# Minibinder variants against a DUF6922 domain-containing protein

The target was a DUF6922 domain-containing protein from Candidatus Woesebacteria.

Target sequence: MSKIPKNLQGILWSRNINSLDLQKDKNYIVHQILAYGGWDHLTWLLDNYKLDKIKDVFTQHPAKDYDERSFNFIQKILLKIPNADIDKRYYVKTYPRIIK

Starting binder sequence: NRLQREIEKAFRTAAREARTDDEEEKARIRKEVEERLEEVREAREEEKRRVGAKEARRIFMRIFRAFYENYEERMDNEAMADLLGDLFDIALN

Predicted starting complex, target first:
């Protein structure tokens, strides 16, 4: 069982890391690290979650936390999701809600 | 360092593919990219034997970050994005 390292508290700011559970809070932890974490935080994430699990969280439980550059890296490089299989409007903060 | 040099060669080769419009020439250059990736895999395996899988991944990620930050502006190109994805697969395995 891996403990959540203290250097993650800065990007997991809405929760105390001592109260977080890797399984129960995986959606929050994954999105916070993918959207806001540095390369060391990403490495920790990959050491503690399999890539398939990260992809499941990212695609099945979208969060509107990303900028264009972070979303592009996650989609195309980390997870290799085809454009046809994902809609960045559910992830990138600068896109308005669809109103028409 | 052999790993860094082989990764750099792969990036240069993919940049040539990205600037090529002829589909048959792109296919030939893509095969060259695949050969460069095999050299990267060999260099990666050498590092894994020397320092272990976890430390080798950390080293690869540091090198990868340096190249990604230099080529990020070209990421709208499919060949460059494909290369970066393939390198990440190598780092993860």
């Amino acid at each position: 069982m891996s403990k959540i390292p203290k250097n993650l508290q800065g990007i997991l700011w809405s929760r105390n890391i001592n109260s977080l559970d890797l399984q129960k809070d995986k959606n929050y932890i994954v999105h916070q690290i993918l959207a806001y974490g540095g390369w060391d935080h990403l490495t920790w994430l990959l050491d503690n979650y399999k890539l398939d699990k990260i992809k499941d969280v990212f695609t099945q439980h979208p969060a509107k936390d990303y900028d264009e550059r972070s979303f592009n890296f996650i989609q195309k490089i980390l997870l290799k999701i085809p454009n046809a299989d994902i809609d960045k409007r559910y992830y990138v903060k600068t896109y308005p809600r669809i109103i028409k | 360092n052999r790993l860094q040099r082989e990764i750099e060669k792969a990036f240069r080769t993919a940049a040539r593919e990205a600037r090529t419009d002829d589909e048959e020439e792109k296919a030939r250059i893509r095969k060259e990219v695949e050969e460069r990736l095999e050299e990267v895999r060999e260099a990666r395996e050498e590092e894994k034997r020397r320092v272990g899988a976890k430390e080798a991944r950390r080293i690869f990620m540091r090198i990868f970050r340096a190249f990604y930050e230099n080529y990020e502006e070209r990421m709208d190109n499919e060949a460059m994005a494909d290369l970066l994805g393939d390198l990440f697969d190598i780092a993860l395995n």

However plausible they seem, the structures and binding effects described here were computed, not measured.

## The binder's third and fourth helices

The first mutant, E72K+M75A, scored level with the starting design, which served as the baseline. It reversed a charge and shortened a hydrophobic side chain on binder helix 3. Neither design could be placed reliably on the target, so no contacts explained the result, and the pair was not kept.

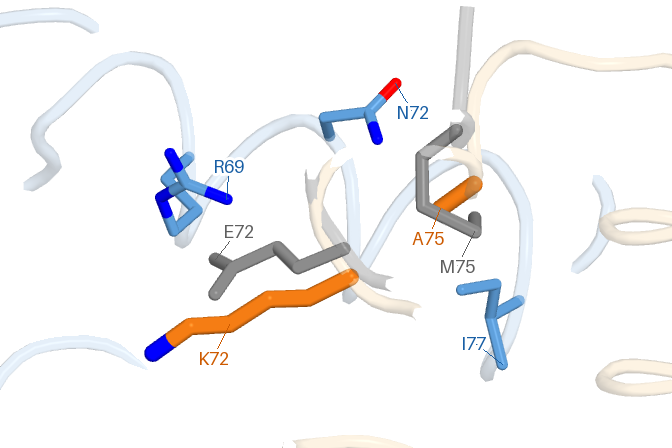
Binder replacements E72K and M75A are shown with target R69, N72 and I77, with old side chains in gray, new ones in orange and target residues in blue. In every panel, a dashed line is a polar contact in that particular model; the text counts only contacts that most of the models share.

G85K, on helix 4, left predicted binding essentially unchanged. A long, positively charged side chain took the place of glycine. Lysine generally suits a helix better, but the binder's position on the target stayed uncertain.

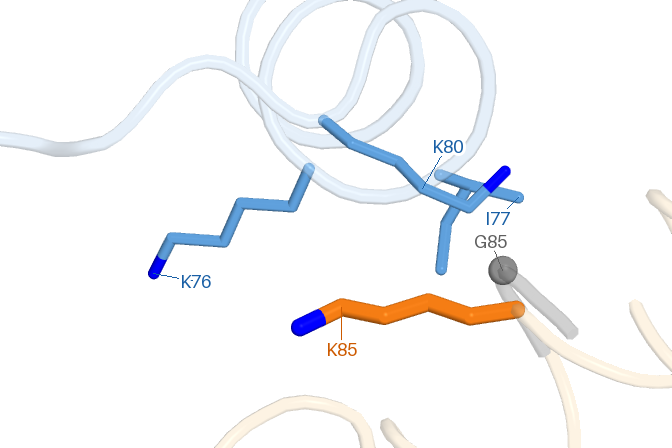
Binder G85K is shown with target K76, I77 and K80.

K54R+M61W, both on helix 3, also scored about the same as the baseline. This mutant did have a defined placement, in which binder W61 lay against target W39 and T43 while binder R54 found no lasting partner. The large ring may have offered a surface to dock against, but it brought no predicted advantage in this pair, and neither replacement was retained.

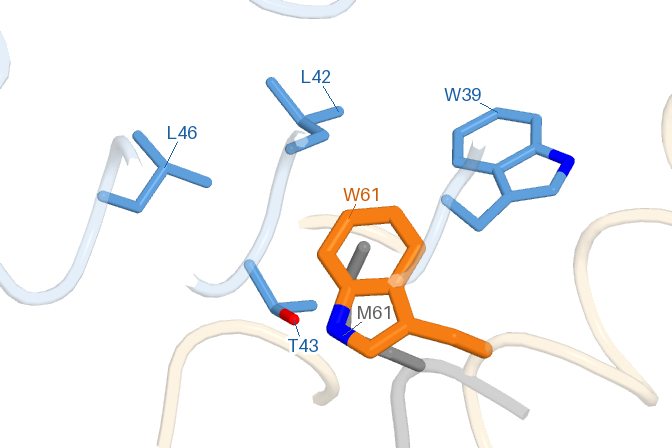
Binder M61W is shown with target W39, L42, T43 and L46.

With Y68M+D89W, predicted binding again held steady. Helix 3 lost an aromatic ring, and helix 4 gained one in place of an acid. No dependable binding arrangement emerged from the exchange.

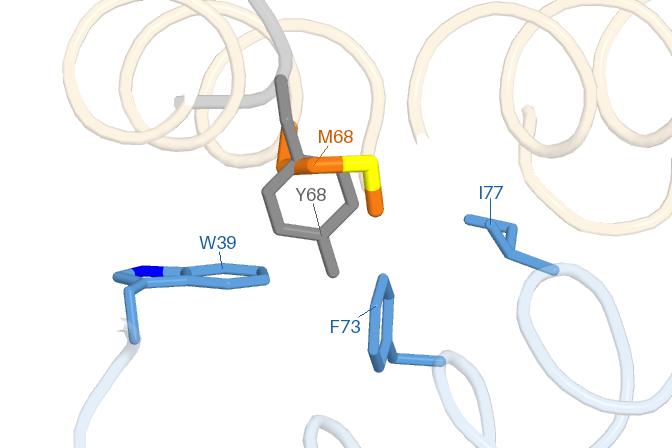
Binder Y68M appears with target W39, F73 and I77.

R57E+R65F scored on a par with the baseline. Both replacements removed positive charge from helix 3, one introducing an acid and the other a nonpolar ring. With docking uncertain before and after, the tie said little about what either arginine could do in a formed interface.

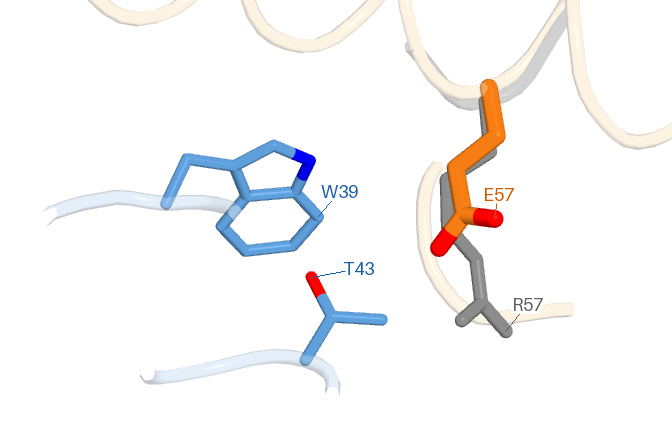
Binder R57E is shown with target W39 and T43, with the old binder superimposed on the new pose.

Y68L+G85F was predicted to bind worse. It put a smaller, aliphatic side chain on helix 3 and a bulky ring on helix 4 where glycine had been. Either could have been responsible, and there was no trustworthy interface to tell them apart. The starting design remained the baseline.

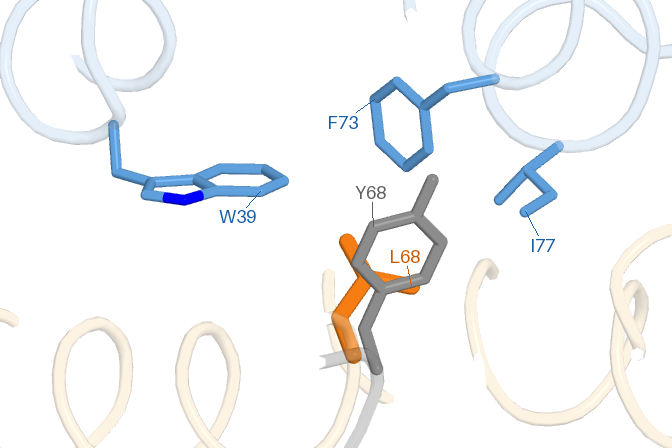
Binder Y68L appears with target W39, F73 and I77.

L84Q made no appreciable difference to predicted binding. Exchanging this helix 4 leucine for a polar amide left the binder's placement as unsettled as before.

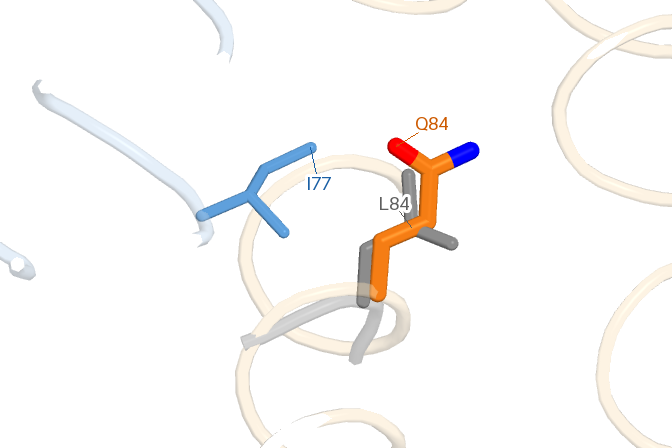
Binder L84Q is shown with target I77.

E72I+F88I likewise scored alongside the baseline and was set aside. Branched, nonpolar isoleucine replaced an acid on helix 3 and an aromatic residue on helix 4, without yielding a complex reliable enough to interpret.

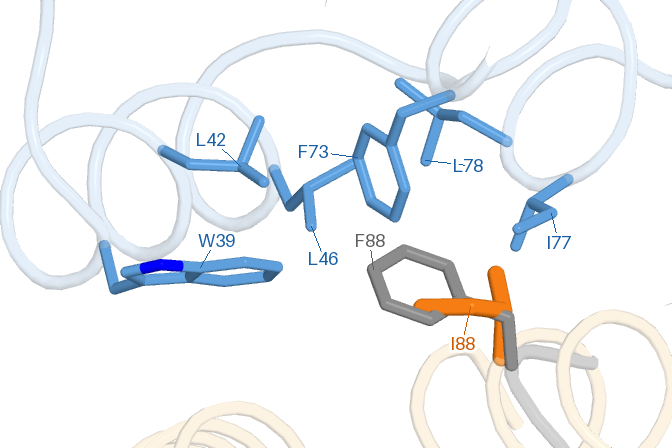
Binder F88I is shown with target W39, L42, L46, F73, I77 and L78.

## Helix 4 and the target surface around L51 and L78

R12E+L92A scored far above the starting design and became the baseline. The binder now had a well-defined placement, with its A92, near the end of helix 4, resting against target L51. Binder E12, on helix 1, made no persistent contact with the target.

One plausible reading was that alanine's small methyl group let the helix approach a nonpolar surface where leucine had been too bulky. The charge reversal at position 12 could also have acted indirectly, through the binder's fold or overall charge. The replacements were never tested separately, so the credit belonged to the pair.

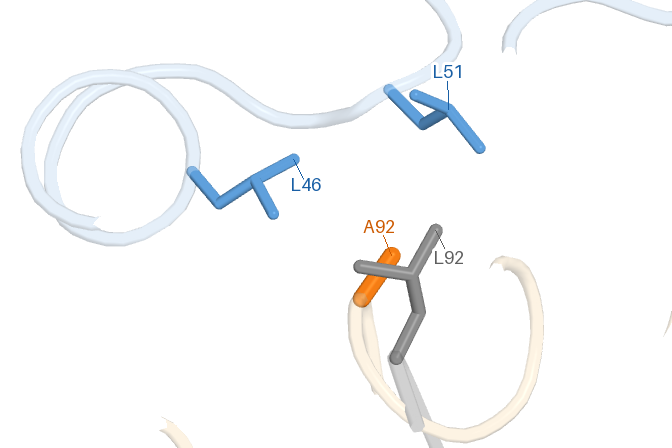
Binder L92A is shown with target L46 and L51.

F88L, on helix 4, was predicted to bind better than this new baseline and was carried forward. The phenylalanine had contacted target L42, L46, L51 and L78. Leucine kept target L78 but otherwise shifted to target F73 and I77. Both sets of partners were hydrophobic, so the gain probably reflected shape, with the smaller, nonplanar side chain letting the helix sit more comfortably. Isoleucine had brought no gain here earlier, but it had come with another replacement in a binder that lacked a settled placement.

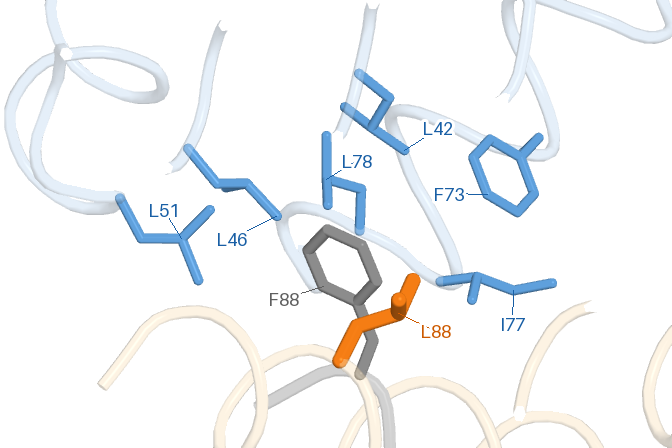
Binder F88L appears with target L42, L46, L51, F73, I77 and L78.

L84A+D89E, both on helix 4, scored above the baseline and replaced it. Binder L84 had packed against target I77, which alanine only grazed. Binder D89 had made glancing contact with target L51 and K80, whereas the longer glutamate settled against L51, presumably using its extra methylene group.

Elsewhere, binder Y68 gained contact with target I77, and binder D82 formed a backbone hydrogen bond with target K80. These changes suggested a small adjustment across the interface, although neither replacement could be credited alone.

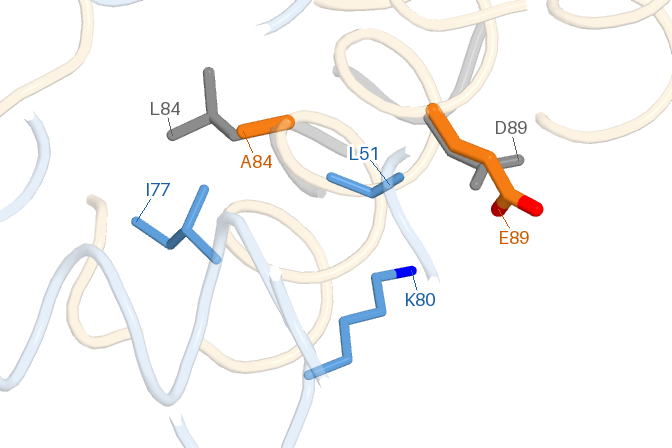
Binder L84A and D89E are shown with target L51, I77 and K80.

## Helix 3 and the surroundings of target W39

E35R+R65Q was predicted to bind about as well as the baseline and was not adopted. Binder position 35, on helix 2, had no stable target partner in either form. On helix 3, Q65 lay against target W39 as the arginine had, suggesting that this contact did not need a positive charge. A salt bridge also appeared between binder R62 and target D40, without a net benefit.

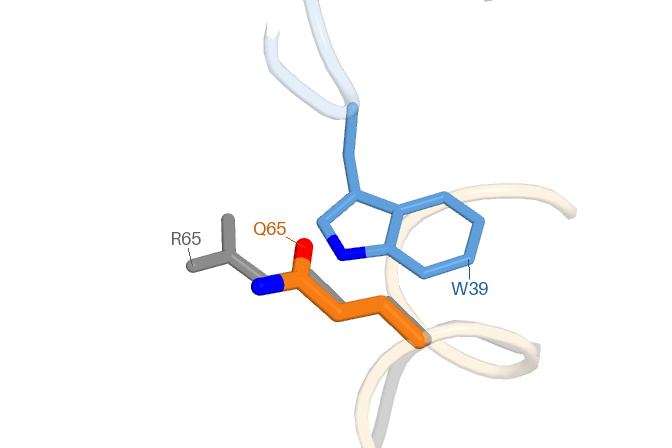
Binder R65Q is shown with target W39.

E69D scored level with the baseline. Both acids only brushed target W39 from helix 3, so shortening the side chain while keeping its charge apparently disturbed little.

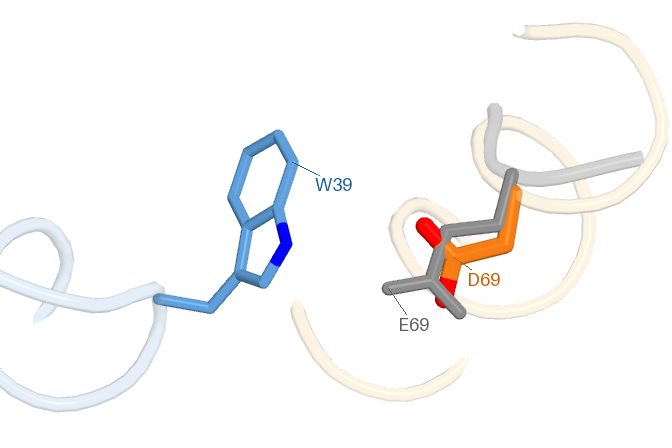
Binder E69D is shown with target W39.

Predicted binding was also unmoved by A66K+E73F. Neither helix 3 position engaged the target consistently, before or after. The added amine and aromatic ring thus had no evident partner, and the baseline stood.

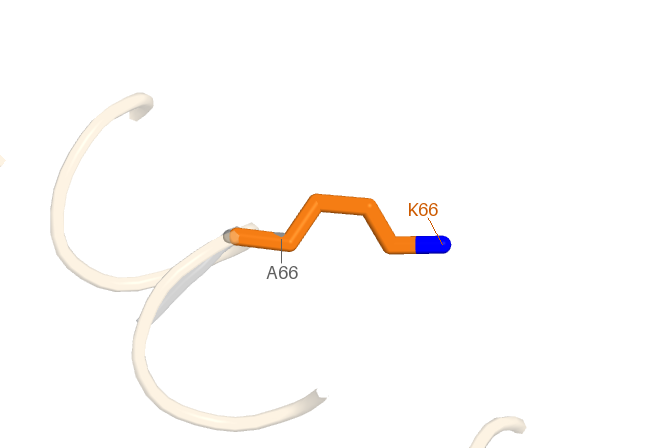
Binder A66K is shown, with no target residue near enough to be drawn.

M61S+Y68F, both on helix 3, scored far below the baseline. Binder M61 had stretched across target W39, L42, T43 and L46, while serine offered only a hydrogen bond to T43. Binder F68 preserved the tyrosine's contacts with target W39, F73 and I77. The likelier cause was therefore the small, polar serine leaving a largely hydrophobic patch uncovered, although a cost from losing the tyrosine hydroxyl could not be excluded.

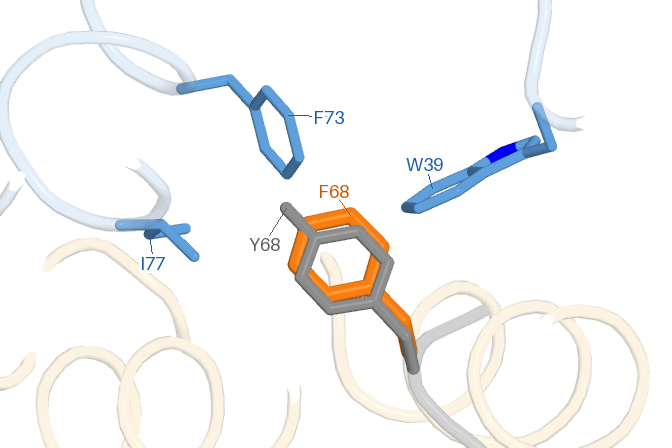
Binder Y68F appears with target W39, F73 and I77.

M61I was predicted to bind much like the baseline, which kept its methionine. Isoleucine held on to target W39 but gave up target L42, T43 and L46. Methionine's full reach therefore seemed dispensable. Taken with the serine mutant, this suggested that what mattered at binder position 61 was nonpolar bulk against the target's tryptophan.

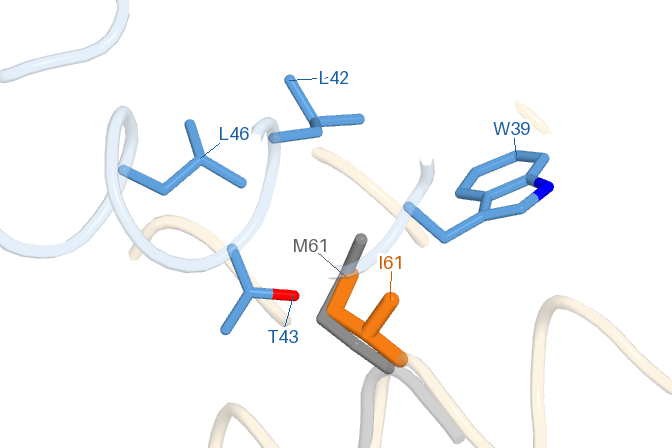
Binder M61I is shown with target W39, L42, T43 and L46.

## Helix 3 along the target surface from D47 to W39

R57E, this time alone, was predicted to bind far worse than the baseline. The helix 3 arginine had lain along target T43, L46 and D47 and formed a salt bridge with D47. Glutamate still touched target T43 and D47, but it lost L46 and brought a negative charge close to the aspartate. Turning attraction into repulsion was the most likely explanation. The same replacement had shown no cost in R57E+R65F, perhaps because the starting design had no settled interface to disrupt.

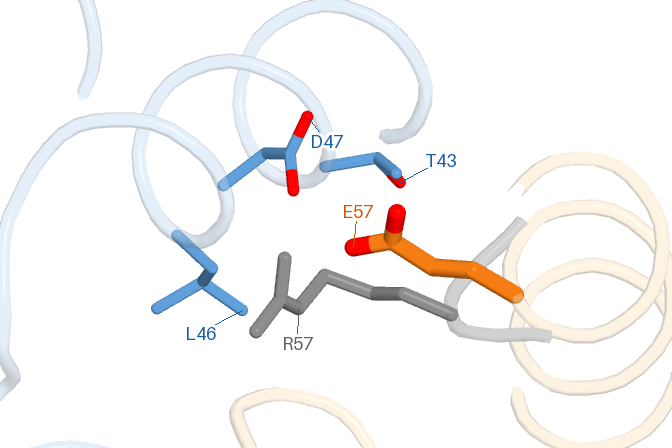
Binder R57E is shown with target T43, L46 and D47.

R65Q+F67Y, both on helix 3, scored about even with the baseline and was not kept. Glutamine again maintained the contact with target W39. Binder position 67 had no regular contact with the target, with or without the added hydroxyl.

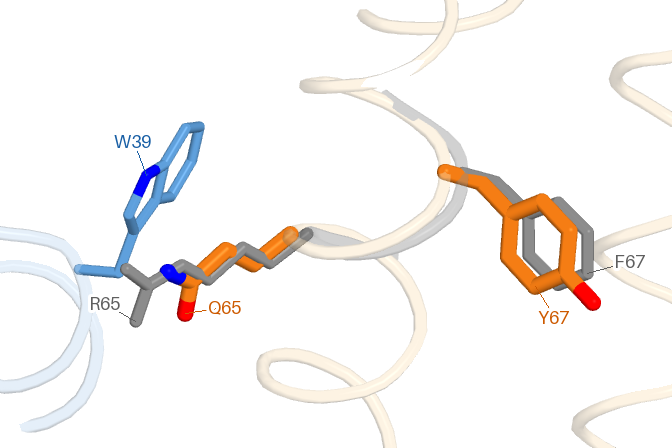
Binder R65Q and F67Y are shown with target W39.

## The interface as a whole

The best design overall was R12E+L84A+F88L+D89E+L92A. It was predicted to bind far better than the start, with a confidently modelled interface.

Final binder sequence: NRLQREIEKAFETAAREARTDDEEEKARIRKEVEERLEEVREAREEEKRRVGAKEARRIFMRIFRAFYENYEERMDNEAMADLAGDLLEIAAN

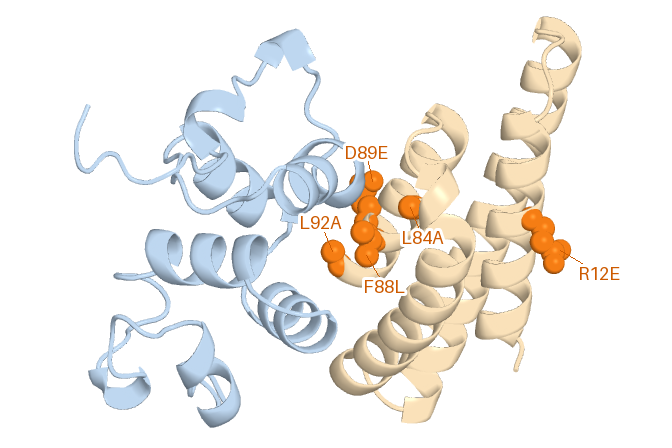
The whole final complex is shown with the target in pale blue, the binder in pale orange and the side chains that differ from the start as orange spheres.

The predictions favored a binder whose helices 3 and 4 covered the target's hydrophobic surface and matched the charges around it. On helix 3, binder M61, F64, R65 and Y68 gathered around target W39. Binder Y68 also reached target F73 and I77, and binder M75 met I77 too. Position 61 appeared to need a sizeable nonpolar side chain, either methionine or isoleucine, while position 65 accepted arginine or glutamine.

On helix 4, the predictions favored leucine over phenylalanine at position 88, which faced target F73 and L78 in the final complex. They also favored a small A92 and the longer acid E89 against target L51, along with alanine at binder position 84, though each of these was supported only as half of a pair.

Among the charged contacts, the clearest preference was for binder R57 opposite target D47, a residue that binder K54 also touched. Salt bridges joined binder E72 to target R69 and binder D86 to target K80, beside the backbone hydrogen bond involving binder D82, but their individual worth was not tested. The predictions argued against an acid at binder position 57 and probably against a small polar residue at 61, and they showed no reward for the replacements tried at the peripheral positions 35, 66, 67, 69 and 73.